Interviewer: How does an antibody grip greasy helices that sit beside a strongly charged loop? That is the problem posed by this site on a carrier domain-containing protein from Budviciaceae.

The target sequence is: MDYLQQSKTILSGCLSVPVDRIEADSTLEGLKPGLDSVTFASIMMEVERRVKKEVPAAEWLDLETAADLARILERHGRE

The starting antibody Fv is: VH: EVQLQESGPSLVKPSQTLSLTCSVTGDPDSNDEASWIRKFPGNKLEYMGYIYSDGSTEYHPSLKSRISITRDTSKNQHYLQLSSVTTEDTATYYCANKSKGYWGEGTLVTVSA VL: DIVLTQSPATLSVTPGDSVSLSCRASQSVYFFLHWYQQKSHESPRLLIKYVNYLMSGIPSRFSGSGSGTDFTLSINSVETEDFGMYFCQQSYSEHKTFGGGTKLEIK

Here is the predicted structure of the unmutated complex.
Amino acid sequence: MDYLQQSKTILSGCLSVPVDRIEADSTLEGLKPGLDSVTFASIMMEVERRVKKEVPAAEWLDLETAADLARILERHGRE
Amino acid sequence: EVQLQESGPSLVKPSQTLSLTCSVTGDPDSNDEASWIRKFPGNKLEYMGYIYSDGSTEYHPSLKSRISITRDTSKNQHYLQLSSVTTEDTATYYCANKSKGYWGEGTLVTVSA
Amino acid sequence: DIVLTQSPATLSVTPGDSVSLSCRASQSVYFFLHWYQQKSHESPRLLIKYVNYLMSGIPSRFSGSGSGTDFTLSINSVETEDFGMYFCQQSYSEHKTFGGGTKLEIK
Repeated sequence: MDYLQQSKTILSGCLSVPVDRIEADSTLEGLKPGLDSVTFASIMMEVERRVKKEVPAAEWLDLETAADLARILERHGRE
Repeated sequence: EVQLQESGPSLVKPSQTLSLTCSVTGDPDSNDEASWIRKFPGNKLEYMGYIYSDGSTEYHPSLKSRISITRDTSKNQHYLQLSSVTTEDTATYYCANKSKGYWGEGTLVTVSA
Repeated sequence: DIVLTQSPATLSVTPGDSVSLSCRASQSVYFFLHWYQQKSHESPRLLIKYVNYLMSGIPSRFSGSGSGTDFTLSINSVETEDFGMYFCQQSYSEHKTFGGGTKLEIK
């Protein structure tokens, strides 16, 4: 599975941004200025639903870009 | 809908091993991971440990010398073993799907001579 | 260990009242704080994950707020089915812990 494409799909759904506007270096803040905690939580919930396990907190704290999210998916993904 | 059900003996003697089974039914996406939590008399909750979808485990540090969490994916079952129990291990034991927030009904285990 | 201190221990209210339940952490847990409800004769259920994300099926009268060390669960206009125990839980550290609980009871 293409983890960058999974990242873009998740961000597109959670941020309400067309998937073709998301690049690997797109920041979450840049895609959705004023990103609130509810929206960020929805991204975390969707990733954890897909990987079927809880992702360590430190990885979330370092998350800035679509590529960062793809690395989280790759590290914890088996599908 | 996922459903979790704990089963096992309700009475265990000190120094023995407590063994519980968690049977998971319903949502097939929820069968791969589980946590075990216990509730002591007085409503205090303790997180005991977790088994990830890849079979790796994390245990509460105070329990890691005595605890084992395993699973049989072909039976959709998870297992808790707690060795060398004392009366301080008397509690209601729950299994849970932590990412989706579903818990079993819980089973009271009393450790008594 | 990260200690979560919930207050008050018991909160007695009349249906229709609005209430706030406090959870304080001994060190920052950022936003890795969750709320559970346990009613009599029922299993605990997850109400709110990551401070303020309301789980599916949970009424909108429930809300969460806070960050770092101070967190609040709010219930706007308590209903009779809301009485029971409420626990906070942190997942910031690998050694996850629960608070001691707040009992919400009818006055």

Designer: It needs both nonpolar surface and complementary charge. The target's helices expose Met44, Met45, Ala57, Trp60 and Leu61, while its loop carries Lys52, Lys53 and Glu54. Every structure and binding effect we discuss is predicted by computation, not measured. Numbering is sequential along each chain, antibody residues are marked VH or VL, and each round is compared with the reference, the best design so far.

Interviewer: The first round takes VL Phe32 to Leu. In CDR-L1, the ring rests against the target's Ala57, Trp60 and Leu61. What happens?

Designer: The result is a predicted loss. No reliable model of the complex emerges, so new contacts are unknown. Leucine is still hydrophobic, but may be too small to cover that patch.

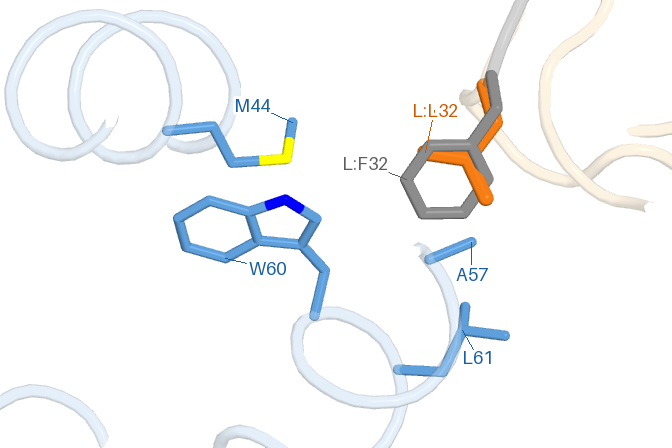
VL Phe32 to Leu near target Met44, Ala57, Trp60 and Leu61, with the old side chain gray, the new one orange and the target's residues blue. Throughout, dashed lines are the polar contacts of just the one model drawn; only those that persist from model to model count as bonds in the text.

Interviewer: What about VL Phe32 to Tyr, against the same patch?

Designer: That also underperforms in silico, with no trustworthy binding geometry. The ring survives, so I suspect the added hydroxyl is crowded, or costly to strip of water among nonpolar neighbors.

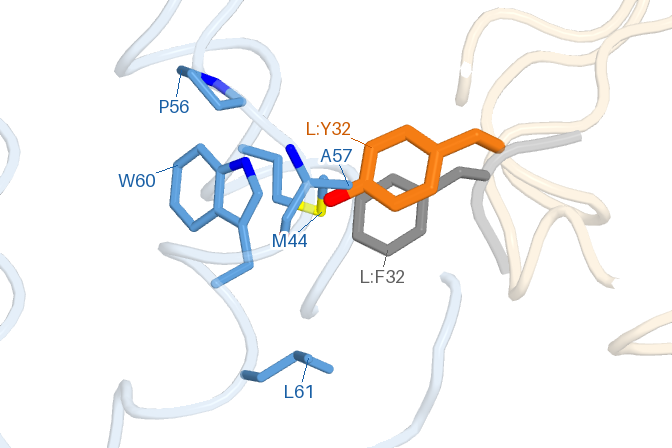
VL Phe32 to Tyr beside target Ala57, Trp60 and Leu61.

Interviewer: Next come VL Tyr50 to Leu and VL Ser91 to Ala. The CDR-L2 tyrosine lies against the target's Ala41, Met44 and Met45 and hydrogen-bonds to Glu48; the CDR-L3 serine grazes Glu54 and Ala57.

Designer: The pair is disfavored by the calculation, and the placement becomes uncertain. Leucine has neither a ring nor a hydroxyl, which is a plausible cause, but the two mutations cannot be separated.

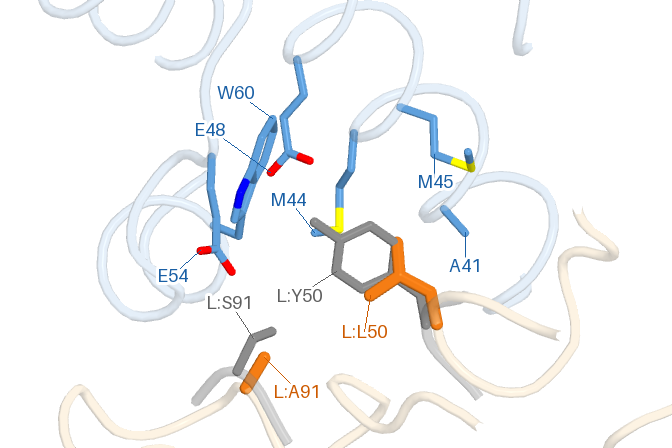
VL Tyr50 to Leu and VL Ser91 to Ala, with target Met44, Met45, Glu48 and Glu54.

Interviewer: And VL Tyr50 to Gln alone, replacing that same partner of the methionines and Glu48?

Designer: It is predicted to diminish binding, again without a dependable model. Glutamine can donate a hydrogen bond but lacks a broad nonpolar face. Tyrosine probably suits this spot because it offers both.

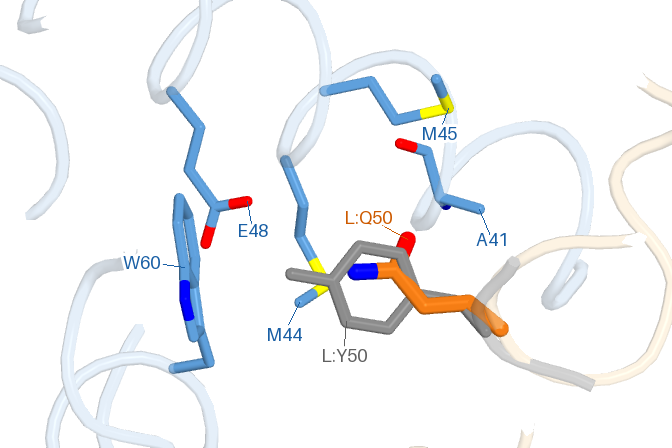
VL Tyr50 to Gln near target Ala41, Met44, Met45 and Glu48.

Interviewer: In CDR-H3, VH Lys98 forms a salt bridge with the target's Glu54. How does VH Lys98 to Arg fare?

Designer: It gives a predicted gain and becomes the reference. Arginine keeps the salt bridge and also nestles against Glu54. Its flat, charged tip likely meets the glutamate over a wider area.

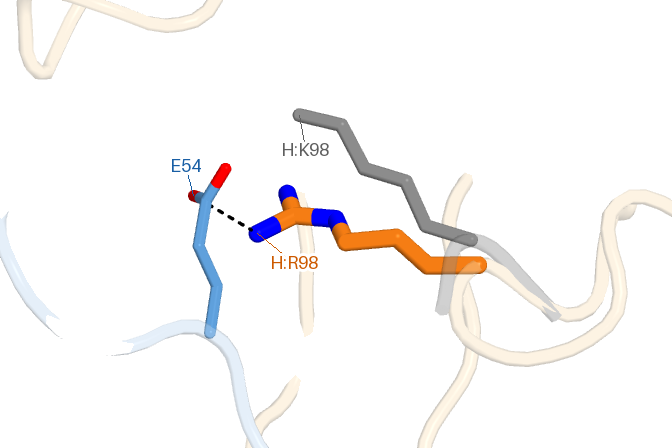
VH Lys98 to Arg beside target Glu54.

Interviewer: Now VL Tyr53 to Phe, in CDR-L2, where the tyrosine covers the target's Ala41, Ser42 and Met45.

Designer: Predicted binding is essentially unchanged, so the tyrosine stays. Phenylalanine covers the same residues, suggesting that the hydroxyl contributes little.

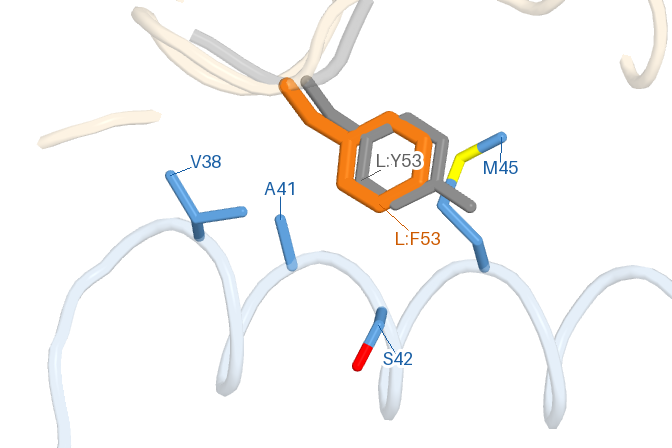
VL Tyr53 to Phe against target Ala41, Ser42 and Met45.

Interviewer: Suppose we combine VL Tyr30 to Phe with VL Phe32 to Leu. Both original rings touch the target's Leu61, and VL Phe32 also meets Ala57 and Trp60.

Designer: That brings a large predicted loss and no credible docked structure. The leucine was already unfavorable alone, though in an earlier reference, so the share of VL Phe30 is unclear.

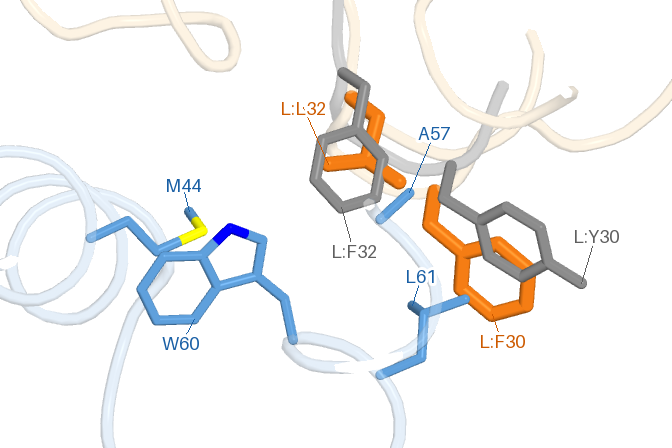
VL Tyr30 to Phe and VL Phe32 to Leu near target Ala57, Trp60 and Leu61.

Interviewer: What if VL Phe32 to Leu, at that patch, comes with VH Tyr50 to Ser? This CDR-H2 tyrosine only brushes the target's Lys53.

Designer: The calculation strongly disfavors it and cannot settle on an arrangement. Shrinking VH Tyr50 might remove support for neighboring loops, but the leucine again confounds the reading.

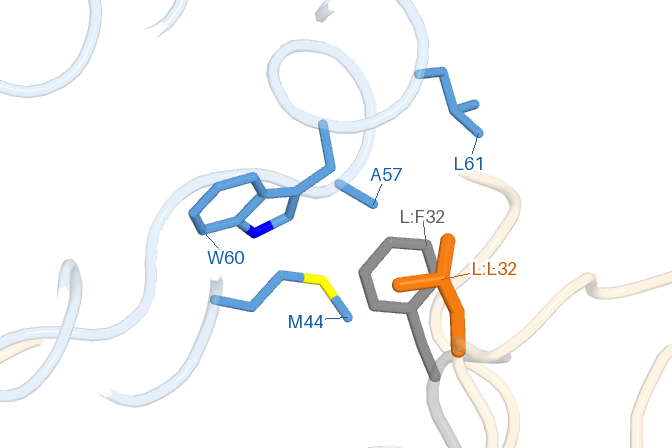
VL Phe32 to Leu with target Met44, Ala57, Trp60 and Leu61.

Interviewer: Consider VL Phe31 to Asp with VL Phe32 to Val. In the starting model, the former contacts the target's Phe40, Met44 and Leu61, next to the latter's patch around Trp60.

Designer: This underperforms badly in silico, leaving no reliable contacts to inspect. Putting a charge against nonpolar surface and shrinking the adjacent side chain could each be costly.

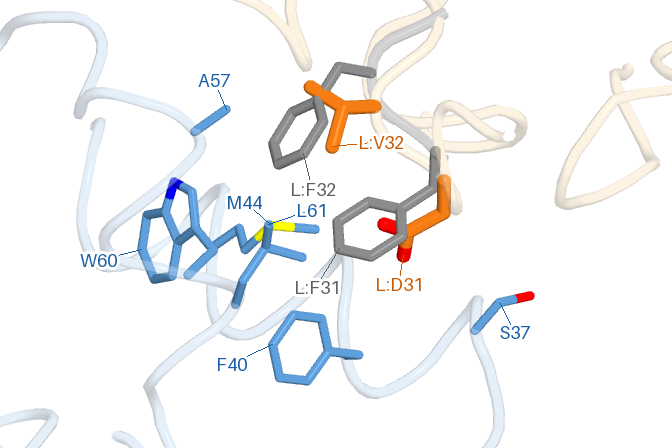
VL Phe31 to Asp and VL Phe32 to Val near target Phe40, Met44, Trp60 and Leu61.

Interviewer: Then VL Tyr92 to Leu, in CDR-L3. In the reference, the tyrosine just skims the target's Ala57 and Leu61.

Designer: It is predicted to boost binding and is carried forward. Leucine touches those residues just as lightly, and VL Phe31 loses its contact with Leu61, so the contacts do not explain the gain.

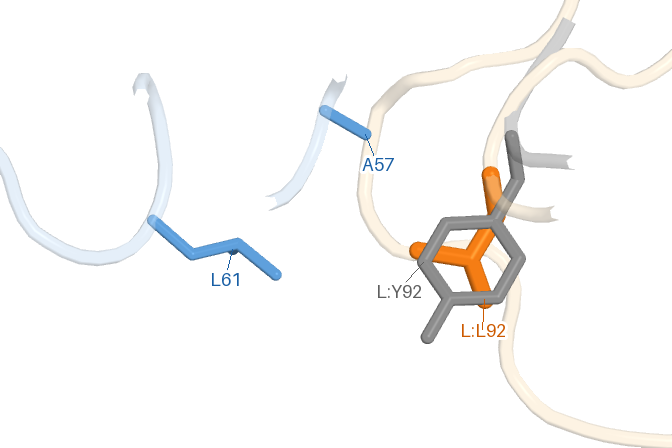
VL Tyr92 to Leu near target Ala57 and Leu61.

Interviewer: How about VH Ser99 to Ala with VL Phe31 to Ile? The CDR-H3 serine sits against the target's Lys53, and the phenylalanine now leans on Ser37.

Designer: Together they outperform the reference in silico, and both are kept. Alanine still contacts Lys53, while isoleucine reaches Met44. A branched hydrocarbon should suit methionine, and a methyl group may suit lysine's nonpolar stem, but neither mutation can claim the gain alone.

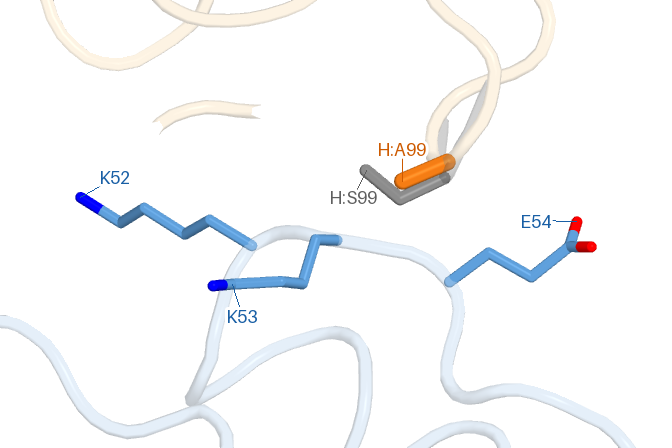
VH Ser99 to Ala beside target Lys52, Lys53 and Glu54.

Interviewer: What of VH Pro28 to Ser, in CDR-H1, where the proline has no lasting contact with the target?

Designer: The calculation finds little difference, and the proline remains. Serine makes no consistent contact either, which may be why. Elsewhere, VL Asn52 loses its hydrogen bond to the target's Ser37, without evident cost.

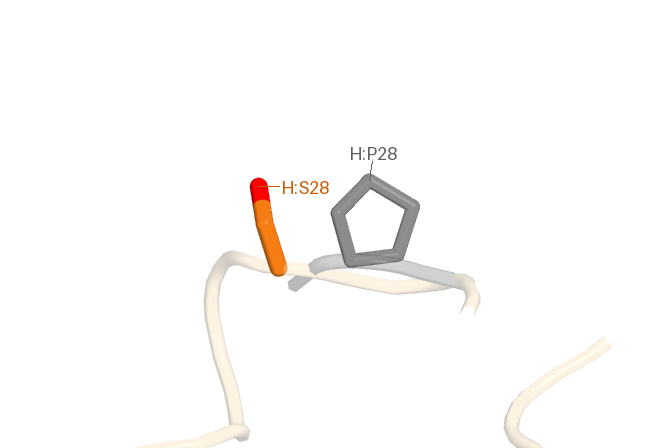
VH Pro28 to Ser, with no target residue close enough to draw.

Interviewer: In CDR-L3, take VL Ser91 to Asn and VL Glu94 to Tyr. The serine lightly touches the target's Glu54 and Ala57, and the glutamate grazes Pro56.

Designer: The predicted loss is large. Asparagine hydrogen-bonds to Glu54, and the VH Arg98 salt bridge to Glu54, missing from the current reference's model, returns. However, tyrosine finds no stable partner, and VH Asp29 loses a salt bridge to the target's Arg78. These contacts hardly explain so big a drop; bulkier side chains may strain the loop.

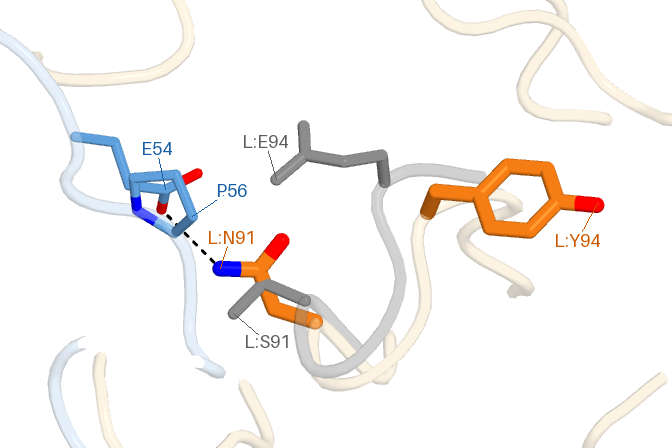
VL Ser91 to Asn and VL Glu94 to Tyr near target Glu54 and Pro56.

Interviewer: Back at the ring over the target's Ala41, Ser42 and Met45, what does VL Tyr53 to Ile do?

Designer: It is predicted to diminish binding. Isoleucine keeps Ala41 and Met45 but misses Ser42. VH Arg98 regains Glu54 and VL Phe32 picks up Met44, while VL Lys49 loses its salt bridge to Glu54 and VL Asn52 its bond to Ser37. A branched chain may lie less neatly along this helix.

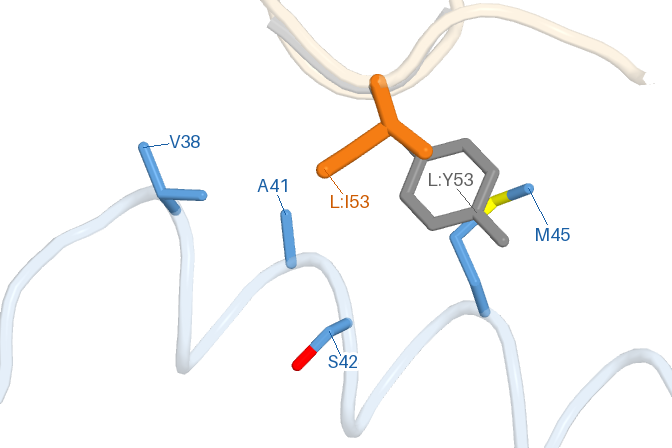
VL Tyr53 to Ile beside target Ala41, Ser42 and Met45.

Interviewer: And VL Tyr53 to Leu, over that same stretch?

Designer: It is heavily disfavored by the calculation, although leucine reaches Ala41, Ser42 and Met45, and VL Phe32 again gains Met44. The same VL Lys49 and VL Asn52 bonds disappear, as does the bridge from VH Asp29 to Arg78. Since phenylalanine is tolerated, I infer that a flat ring helps position the wider interface.

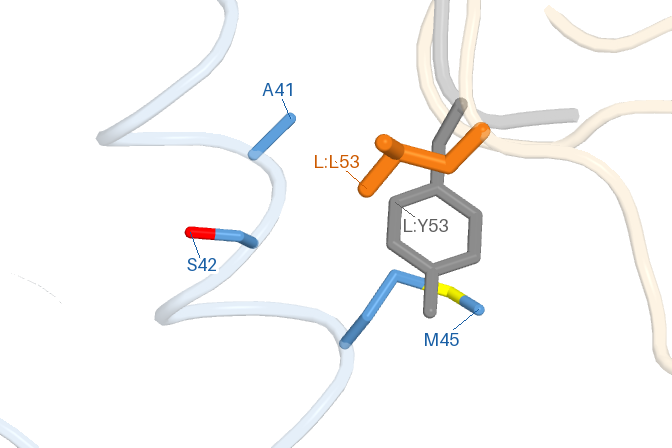
VL Tyr53 to Leu beside target Ala41, Ser42 and Met45.

Interviewer: In CDR-H2, VH Ser53 hydrogen-bonds to the target's Lys53. What follows from VH Ser53 to His?

Designer: It comes out about level in silico, so the serine stays. Histidine lies against the lysine instead of bonding to it, and VH Asp29 loses its bridge to Arg78. The new packing may offset those losses.

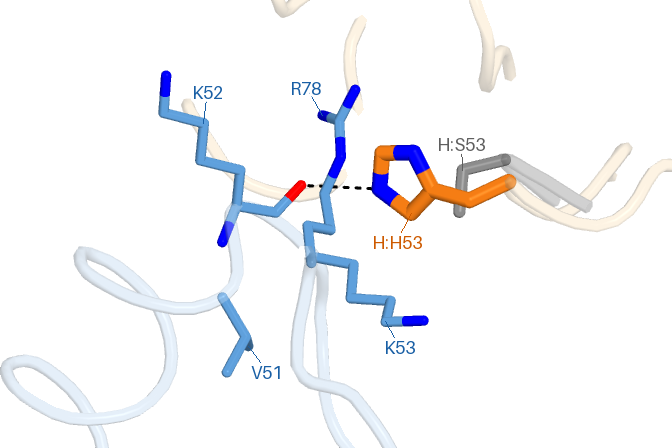
VH Ser53 to His near target Val51, Lys52, Lys53 and Arg78.

Interviewer: Now take VH Ala34 to Tyr, VL Val29 to Ile, VL Tyr30 to Asn and VL Asn52 to Thr together. The first two have no persistent target contact. VL Tyr30 rests on the target's Leu61, and VL Asn52 touches Val38 and hydrogen-bonds to Ser37.

Designer: The set yields a predicted gain, and all four are kept. VH Tyr34 and VL Ile29 still make no regular target contact, VL Asn30 only brushes Leu61, and VL Thr52 keeps Val38 without the hydrogen bond. Elsewhere, VH Asn31 now bonds to the backbone of Val51 and leans on Lys53, and VH Arg98 bridges to Glu54 again. The benefit may come indirectly from reshaped loops, but no single mutation can be credited.

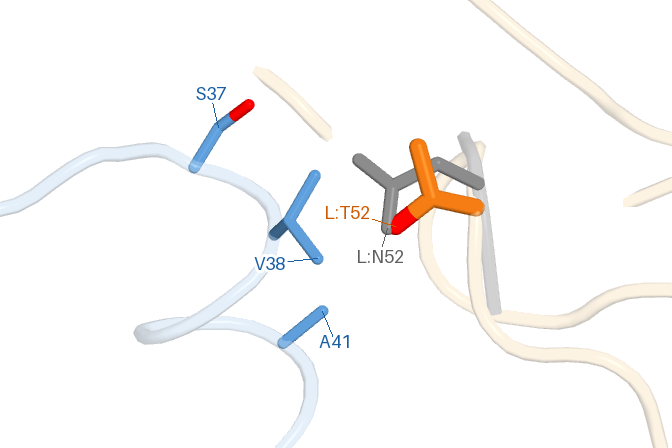
VL Asn52 to Thr near target Ser37, Val38 and Ala41.

Interviewer: Which design is best overall?

Designer: That last one, which far outperforms the start in silico and has a confidently modelled interface. It carries VH Tyr34, Arg98 and Ala99, with VL Ile29, Asn30, Ile31, Thr52 and Leu92.

Its sequence is: VH: EVQLQESGPSLVKPSQTLSLTCSVTGDPDSNDEYSWIRKFPGNKLEYMGYIYSDGSTEYHPSLKSRISITRDTSKNQHYLQLSSVTTEDTATYYCANRAKGYWGEGTLVTVSA VL: DIVLTQSPATLSVTPGDSVSLSCRASQSINIFLHWYQQKSHESPRLLIKYVTYLMSGIPSRFSGSGSGTDFTLSINSVETEDFGMYFCQQSLSEHKTFGGGTKLEIK

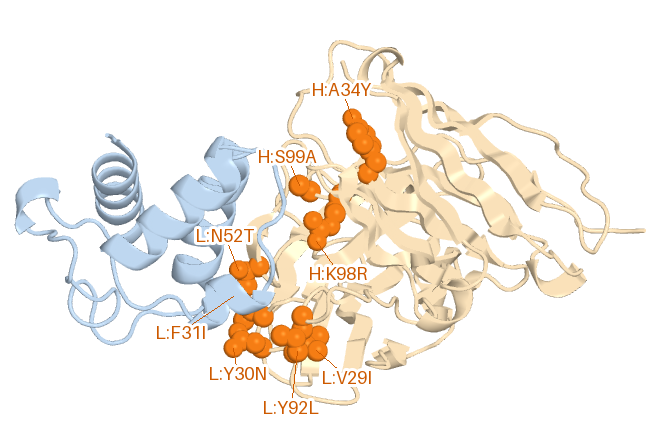
The whole final complex, with the target pale blue, the binder pale orange and side chains that differ from the start as orange spheres.

Interviewer: So what does this target want from a binder?

Designer: On the helices, the predictions favor well-fitted rings. That means phenylalanine at VL 32 against the target's Ala57, Trp60 and Leu61, tyrosine at VL 50 to cover the methionines and bond to Glu48, and either ring at VL 53 over Ser42 and Met45. Aromatics are not needed everywhere: leucine is favored at VL 92, and isoleucine at VL 31 belongs to a favored pair.

At the loop, they favor arginine at VH 98 facing the target's Glu54, which VL Lys49 and VL Lys96 also engage in the final model. VH Asp29 pairs with the target's Lys52, while VH Asn31, Glu33, Ser53 and Ala99 surround its Lys53.

The predictions argue against replacing the rings at VL 32, 50 or 53 with aliphatic or amide side chains, adding a hydroxyl at VL 32, or enlarging VL 91 and 94 together. Here, the right shape appears to matter more than hydrophobicity alone or an extra hydrogen bond.